Interviewer: The starting design is an antibody Fv against a DUF5348 domain-containing protein from Bacillales.

Target: MKRKIEMCFDPDQDRWYVELNGRNFGLHCGEGFDLYIGGEPFPCRLEMDRHYYIILKDVRFNLRKSDKYMVNV

Starting design: VH: QVQLVQSGAEVKKPGASVKVSCKASGYTFTKYQINWVRQAPGQGLEWMGEIYPLIGIAYYDEKFQGRVTMTRDTSISTAYMELSRLRSDDTAVYYCARGEWDDPYAFAYWGQGTTVTVSS VL: DIQMTQSPSFLSASVGDRVTITCRASQSIRSWLAWYQQKPEKAPKRLIYKASTLSSGVPSRFSGSGSGTEFTLTISSLQPEDFATYYCQQEYSEDATFGQGTKLEIK

Modelled complex:
């Protein structure tokens, strides 16, 4: 069974991260993962210009730094 | 030609709700976010929020959080903005607007506006 | 929240004049700034985006400049149809903040 985990923004390091086994792991631009929307996973890729965003089904969605996202990495 | 066509003017009493529609044509509706901007008489422009039509996720300015709901129907390429518990200071022209894929807040395309009048 | 402040709030000028409107951001927005023209009872029309890129169909007498926190819109030779209210708007953050507007009257 795929593991849902929280992806959060770290303002001190200006990057998105997940916590695995008590350690934080930064996500990099170009990195693919599944994003859960309404309990359903969607493959996406993290990118950045002036905002962090994901590309999901070839559509751009800006990430909100104050939000937490359920992902599978 | 990209077009955004809005529903007609509304007159409401305080405490009621209003739902404004914005029908998109001339592009793939699910590829771009739709923004809602309002303008009270004699006042400036005020961003209310946005919706991502592909997945139906919306984000609202904190001023409207709890009173606004933005939705869409992808089968008819239409976005909606509903504002509840209306007050007289919600009297305004309400616009839908669309930017570009890589510059989503540079609104190149605007609906014609929907006048909402709230009076007792 | 990024605050956008325009000056002047009101401007009166003659046909043929060079007009400059200023917009200041409360923090750096790099070059992510748009300018809009709005005539009475009409939707806003985007003139400029990314600080200096002219929108399609906009006359070349309109130009934009600036970066960081200070931006200007210039009309090089004012025409009668340029009577309008002008708004700047930051396109940098997710909450699309507008300036309060500059009303331009033609003498």

Numbering is sequential along each chain. H: and L: mark the binder's heavy and light chains, and unprefixed residues are the target's. How does the design sit?

Designer: Every structure and effect on binding here is a model's prediction, with no assay behind it. H:Tyr52, H:Leu54 and H:Ile55 gather around Phe61, and H:Trp101 lies against Arg60. Arg50 rests on L:Trp32 and L:Tyr92 and forms a salt bridge with H:Asp103, while Arg64 pairs with H:Glu50.

Interviewer: The first mutant has H:Lys31→Thr and L:Arg30→Asn. The lysine grazes Val59, the arginine Asp49 and Arg50. What is the predicted effect on binding?

Designer: None. The threonine brushes Asp58 and Val59, and the asparagine makes no lasting contact, so both positions seem peripheral. The starting design remains the baseline.

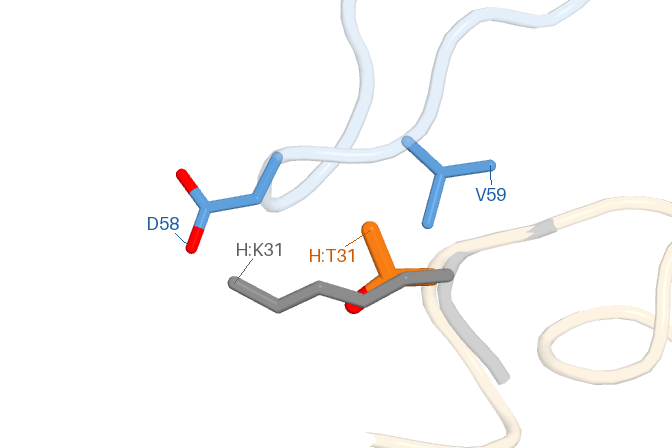
H:Lys31→Thr beside Asp58 and Val59, with the old side chain gray, the new one orange and target residues blue. The close-ups each come from a single predicted structure, whose polar contacts are dashed; the description keeps to bonds found in a majority of the models.

Interviewer: Take H:Tyr52→Ser with H:Tyr105→Trp. H:Tyr52 meets Phe61 and hydrogen-bonds to the Asn62 backbone, while H:Tyr105 skims His51, Asn62 and Arg64. True or false: predicted binding falls below the baseline.

Designer: True, far below. The model cannot place this mutant reliably, so its contacts are unknown. Losing the ring against Phe61 may contribute.

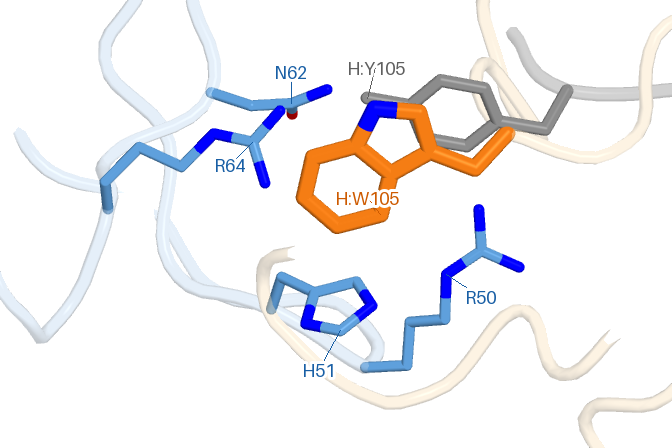
H:Tyr105→Trp with Arg50, His51, Asn62 and Arg64.

Interviewer: Starting from those same contacts, how do H:Tyr52→Trp and H:Tyr105→Ile change binding?

Designer: They are predicted to erode it. Again no dependable pose emerges, and either mutation could be responsible.

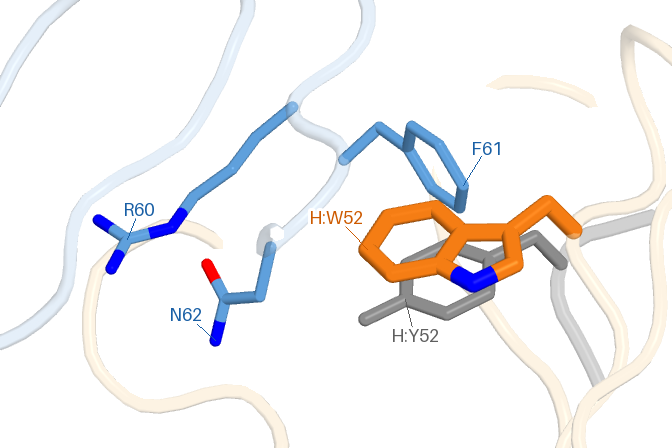
H:Tyr52→Trp with Arg60, Phe61 and Asn62.

Interviewer: Consider H:Ile55→Val, H:Ala108→Lys and L:Glu91→Asp. The isoleucine touches Ile37 and Phe61, the alanine has no stable contact, and the glutamate's backbone bonds to Arg50. Is predicted binding increased, decreased or unchanged?

Designer: Increased, and all three enter the baseline. L:Asp91 adds a salt bridge to Arg50 and a backbone bond to His51. H:Val55 keeps Ile37, and H:Lys108 stays off the target. The shorter acid may position its charge better, though its effect isn't isolated.

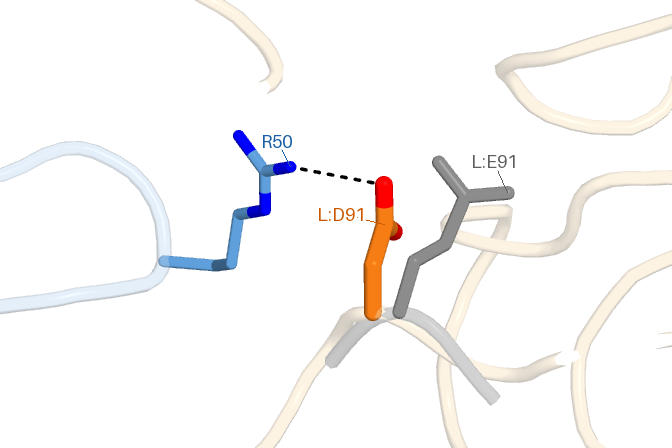
L:Glu91→Asp beside Arg50.

Interviewer: Next come H:Tyr105→Ser and L:Glu94→Asp. The tyrosine now leans on His51, and the glutamate holds Arg64 and bonds to the Lys65 backbone. A verdict on the predicted consequence?

Designer: Decline. It is a large one, with no trustworthy pose to explain it.

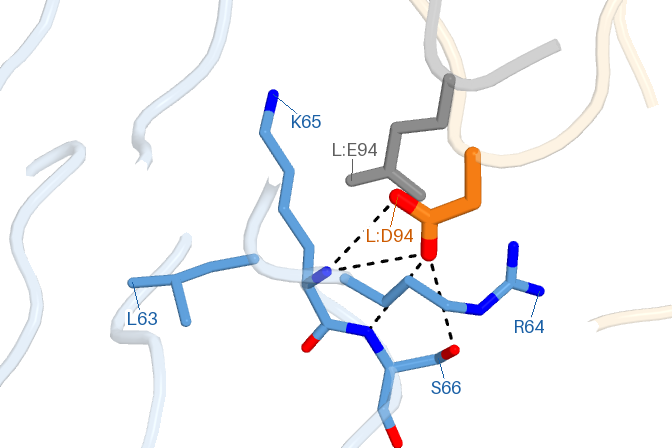
L:Glu94→Asp with Leu63, Arg64, Lys65 and Ser66.

Interviewer: H:Tyr105→His alters that same neighbor of His51, and L:Ala96→Val a residue with no regular target contact. True or false: this pair binds less well than the baseline.

Designer: False; it is predicted to bind better, and both mutations carry forward. H:His105 only brushes His51 and Asn62, and L:Val96 doesn't engage the target. Elsewhere H:Val55 gains Phe61 while H:Trp101 loses Tyr53. These contacts don't clearly explain the gain.

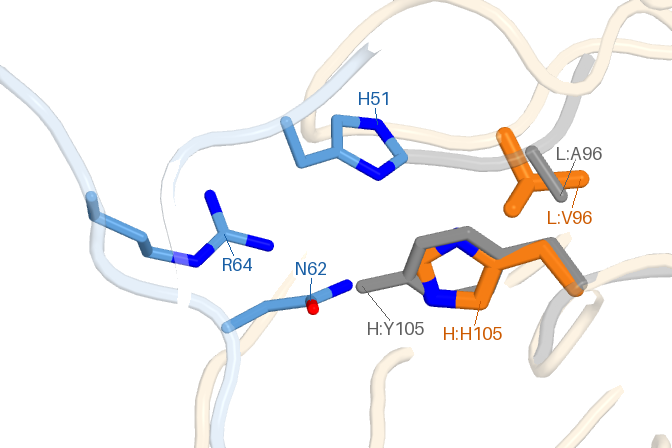
H:Tyr105→His and L:Ala96→Val with His51, Asn62 and Arg64.

Interviewer: H:Leu54 lies against Lys57 and Val59, and the L:Ser93 backbone bonds to His51. Briefly, what do H:Leu54→Val and L:Ser93→Met do?

Designer: They sharply erode predicted binding. Both positions keep their contacts, but Arg64 loses its salt bridges to H:Glu50 and L:Asp95 and its bond to the L:Glu94 backbone. The harm may therefore be indirect.

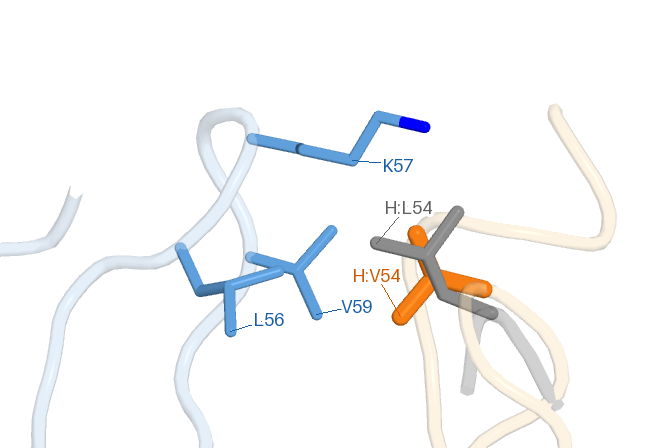
H:Leu54→Val with Leu56, Lys57 and Val59.

Interviewer: Now H:Val55→Leu, H:Trp101→Leu and L:Glu94→Asp. The valine touches Ile37 and Phe61, the tryptophan covers Ile55 and Arg60 and bonds to the Asp58 backbone, and the glutamate holds Arg64 and Lys65. How would you classify predicted binding?

Designer: Greatly decreased. H:Leu55 shifts to Phe42, and H:Leu101 offers just a backbone bond to Arg60. L:Asp94 adds bonds to Ser66, which apparently cannot offset the lost packing.

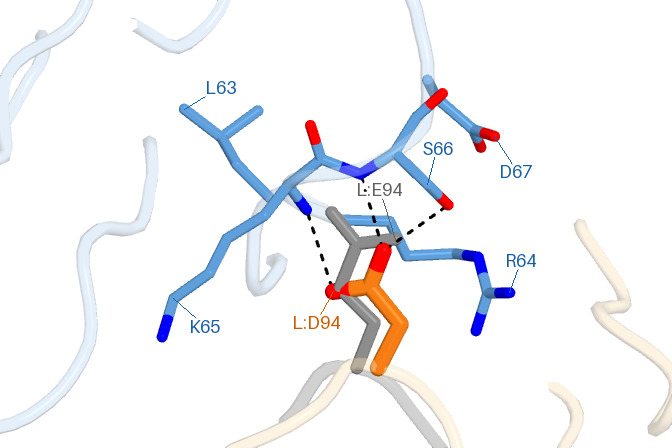
L:Glu94→Asp with Leu63 through Asp67, the old binder laid onto the new pose.

Interviewer: H:Thr30→Asn changes a residue grazing Val59, and L:Ser93→Asp one whose backbone bonds to His51. The predicted effect?

Designer: None. Both contacts persist, though H:Val55 slips off Phe61. A backbone bond can plausibly survive a change of side chain. The baseline stays.

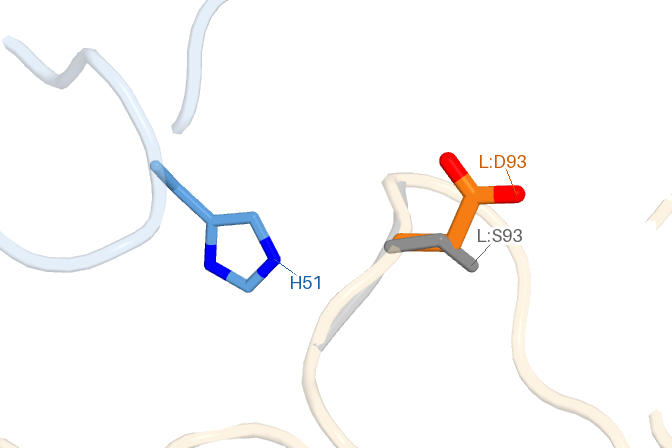
L:Ser93→Asp beside His51.

Interviewer: The H:Asp102 backbone bonds to Arg50, and L:Glu94 holds Arg64 and Lys65. True or false: H:Asp102→Glu with L:Glu94→Arg weakens binding.

Designer: True, and the predicted loss is large. No reliable pose results. An arginine beside Arg64 and Lys65 might be repelled, but that is conjecture.

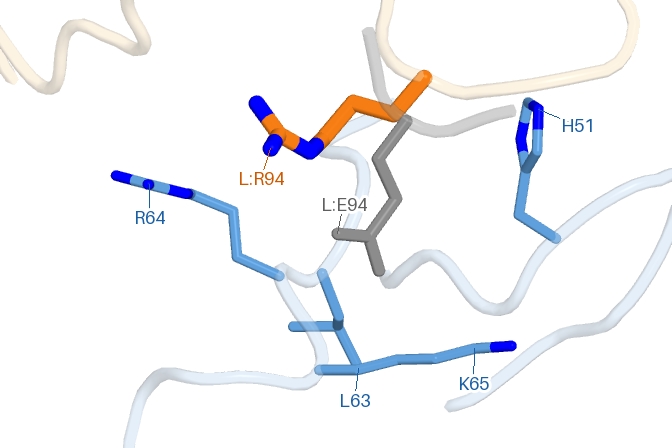
L:Glu94→Arg with His51, Leu63, Arg64 and Lys65.

Interviewer: H:Trp101 engages Ile55, Asp58 and Arg60, and L:Asp91 pairs with Arg50. How do H:Trp101→Tyr and L:Asp91→Arg change binding?

Designer: They erode it severely in the model. The tyrosine keeps the Asp58 bond but settles against Asp58 and Val59. L:Arg91 puts a positive charge beside Arg50, probably turning attraction into repulsion.

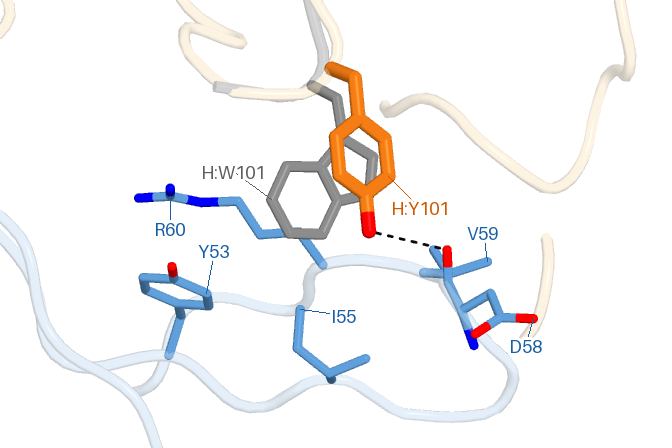
H:Trp101→Tyr with Tyr53, Ile55, Asp58, Val59 and Arg60.

Interviewer: H:Tyr52→Met replaces the ring that meets Phe61 and Asn62, and L:Asp91→Gln the acid facing Arg50. Increased, decreased or unchanged?

Designer: Predicted binding is much decreased. Methionine still touches Phe61 but loses the Asn62 bond, and glutamine keeps its backbone bond to Arg50 without the salt bridge. This suggests that the polar groups matter beyond filling space.

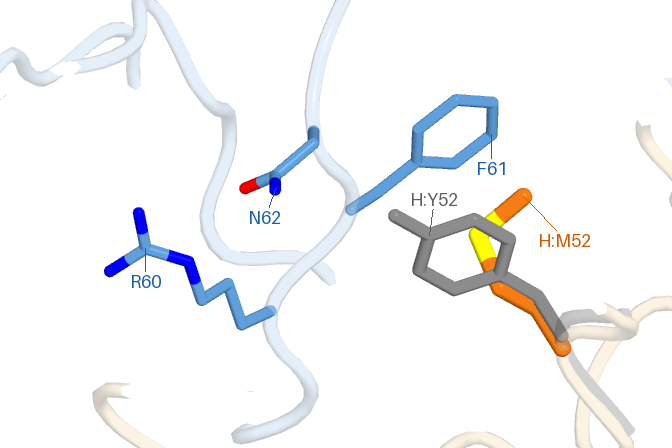
H:Tyr52→Met with Arg60, Phe61 and Asn62.

Interviewer: H:Tyr52→Trp returns at that site with H:Tyr59→Asp. H:Tyr59 rests on Phe61 and Arg64 and hydrogen-bonds to Tyr69. A verdict on the prediction?

Designer: Decline. The drop is steep, although H:Trp52 lies along Arg60, Phe61 and Asn62. H:Asp59 keeps only Arg64 and sits near Asp67, which likely repels it. The H:Glu50 salt bridge also goes.

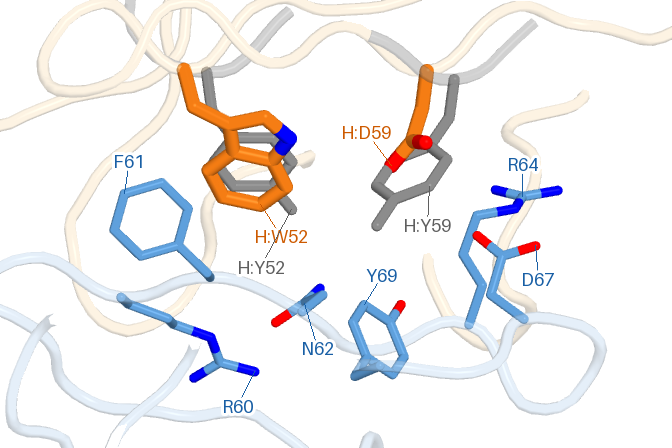
H:Tyr59→Asp and H:Tyr52→Trp with Phe61, Asn62, Arg64, Asp67 and Tyr69.

Interviewer: Consider H:Ile57→Tyr, H:Asp103→Thr and L:Tyr92→Asn. The isoleucine touches Phe61, the aspartate pairs with Arg50, and L:Tyr92 flanks Arg50 while its backbone bonds to His51. True or false: this mutant binds less well.

Designer: True, as modelled. H:Tyr57 adds Ile37, but H:Thr103 hardly reaches Arg50, and L:Asn92 keeps only the His51 bond. A looser hold on Arg50 may outweigh the extra packing.

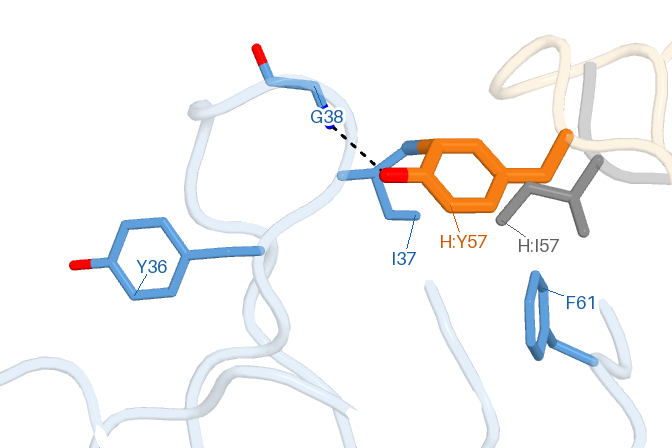
H:Ile57→Tyr with Tyr36, Ile37, Gly38 and Phe61.

Interviewer: H:Gln33 has no settled target contact, H:Trp101 meets Ile55, Asp58 and Arg60, and L:Asp91 pairs with Arg50. What do H:Gln33→Glu, H:Trp101→Phe and L:Asp91→Glu do?

Designer: They strongly erode predicted binding. Phenylalanine keeps the packing but lacks the ring NH that bonds to Asp58. L:Glu91 retains the salt bridge, H:Glu33 stays out of contact, and H:Val55 loses Phe61. Such modest changes only partly explain the drop.

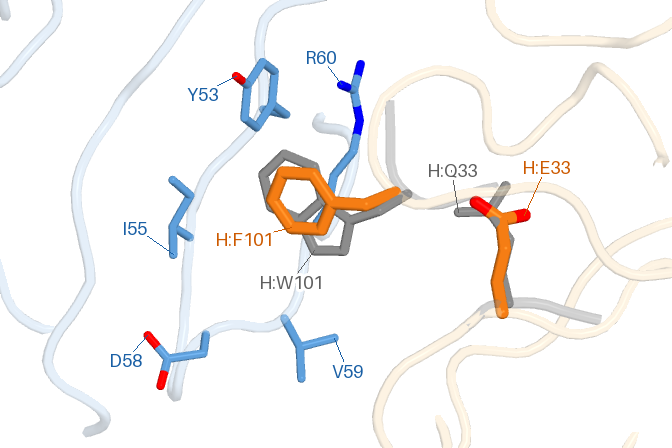
H:Trp101→Phe and H:Gln33→Glu with Tyr53, Ile55, Asp58, Val59 and Arg60.

Interviewer: H:Asp102 bonds to Arg50 through its backbone, and L:Trp32 lies against that arginine. Classify binding with H:Asp102→Pro and L:Trp32→Ser.

Designer: Heavily decreased, by prediction. Proline keeps the backbone bond and serine hydrogen-bonds to Arg50, but that is probably a poor substitute for a broad aromatic face. H:Glu50 also loses its bridge to Arg64.

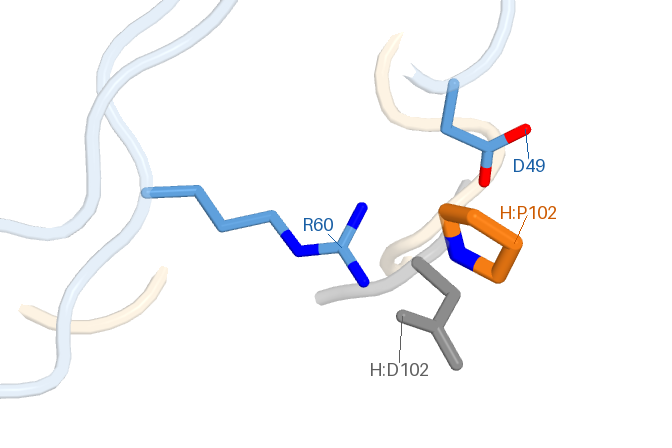
H:Asp102→Pro with Asp49 and Arg60.

Interviewer: H:Asp102→Arg changes that same partner of Arg50, and H:Pro104→Asp a residue resting on Arg60. The predicted consequence?

Designer: Improvement. Both join the baseline. H:Asp104 forms salt bridges with Arg50 and Arg60 and hydrogen-bonds to Asn62, while H:Arg102 merely skims the target and H:Asp103 gives up its bridge to Arg50. An acid reaching both arginines is the likely benefit, though the mutations aren't separated.

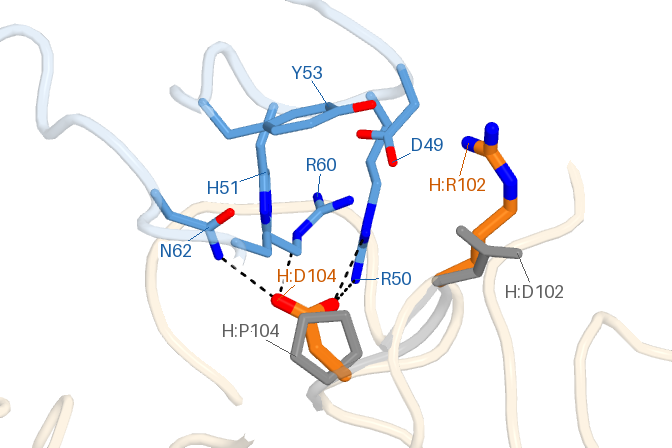
H:Pro104→Asp and H:Asp102→Arg with Asp49, Arg50, Tyr53, Arg60 and Asn62.

Interviewer: H:Arg102→Asp and H:Asp104→Pro reverse that pair, alongside H:Lys108→Ala at a position off the target. True or false: binding falls below the baseline.

Designer: True, it is predicted to bind less well. H:Asp102 and H:Asp103 regain Arg50, but H:Pro104 only rests on Arg60. That supports the case for an acid there, and the baseline stays.

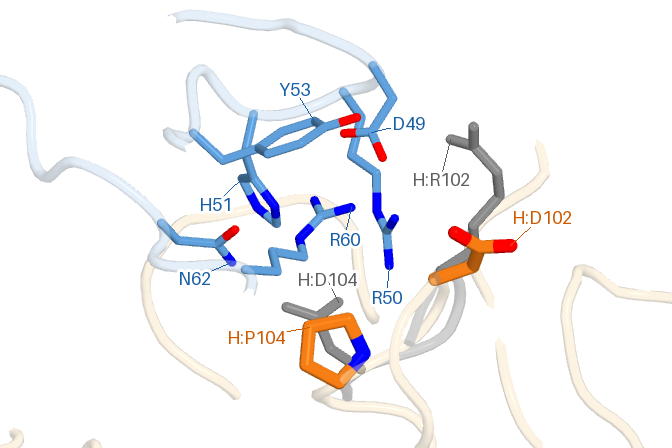
H:Asp104→Pro and H:Arg102→Asp with Asp49, Arg50, Tyr53, Arg60 and Asn62.

Interviewer: Which design is best overall?

Designer: The one carrying H:Ile55→Val, H:Asp102→Arg, H:Pro104→Asp, H:Tyr105→His, H:Ala108→Lys, L:Glu91→Asp and L:Ala96→Val. It is predicted to bind far better than the start, with a confidently modelled interface.

Final design: VH: QVQLVQSGAEVKKPGASVKVSCKASGYTFTKYQINWVRQAPGQGLEWMGEIYPLVGIAYYDEKFQGRVTMTRDTSISTAYMELSRLRSDDTAVYYCARGEWRDDHAFKYWGQGTTVTVSS VL: DIQMTQSPSFLSASVGDRVTITCRASQSIRSWLAWYQQKPEKAPKRLIYKASTLSSGVPSRFSGSGSGTEFTLTISSLQPEDFATYYCQQDYSEDVTFGQGTKLEIK

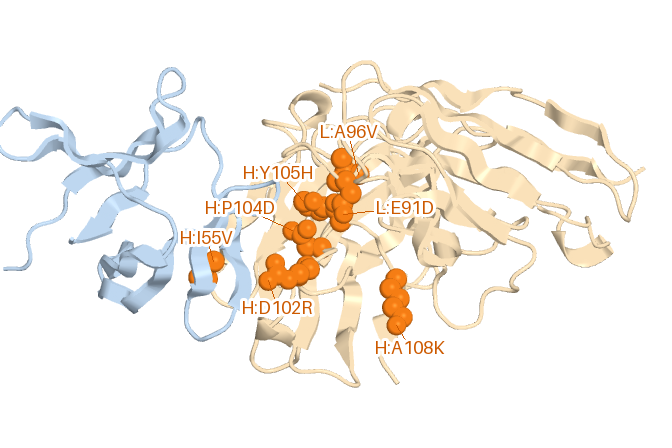
The final complex, target pale blue and binder pale orange, with side chains that differ from the start as orange spheres.

Interviewer: What does this target want from a binder?

Designer: The predictions favor well-placed acids around its arginines: aspartate at L:91 for Arg50, aspartate at H:104 for Arg50 and Arg60, and H:Glu50 and L:Asp95 for Arg64, with L:Glu94 alongside. They also favor aromatic faces, with L:Trp32 and L:Tyr92 on Arg50 and H:Trp101 on Arg60. The patch around Ile37, Val59 and Phe61 suits aliphatic H:Leu54, H:Val55 and H:Ile57, plus tyrosines at H:52 and H:59 that both pack and hydrogen-bond.

They disfavor positive charge at L:91 or L:94, a shorter acid at L:94, an acid near Asp67, smaller replacements for the tryptophans, and disturbing the salt bridges to Arg64. Since every mutant combines mutations, each of these preferences remains an inference.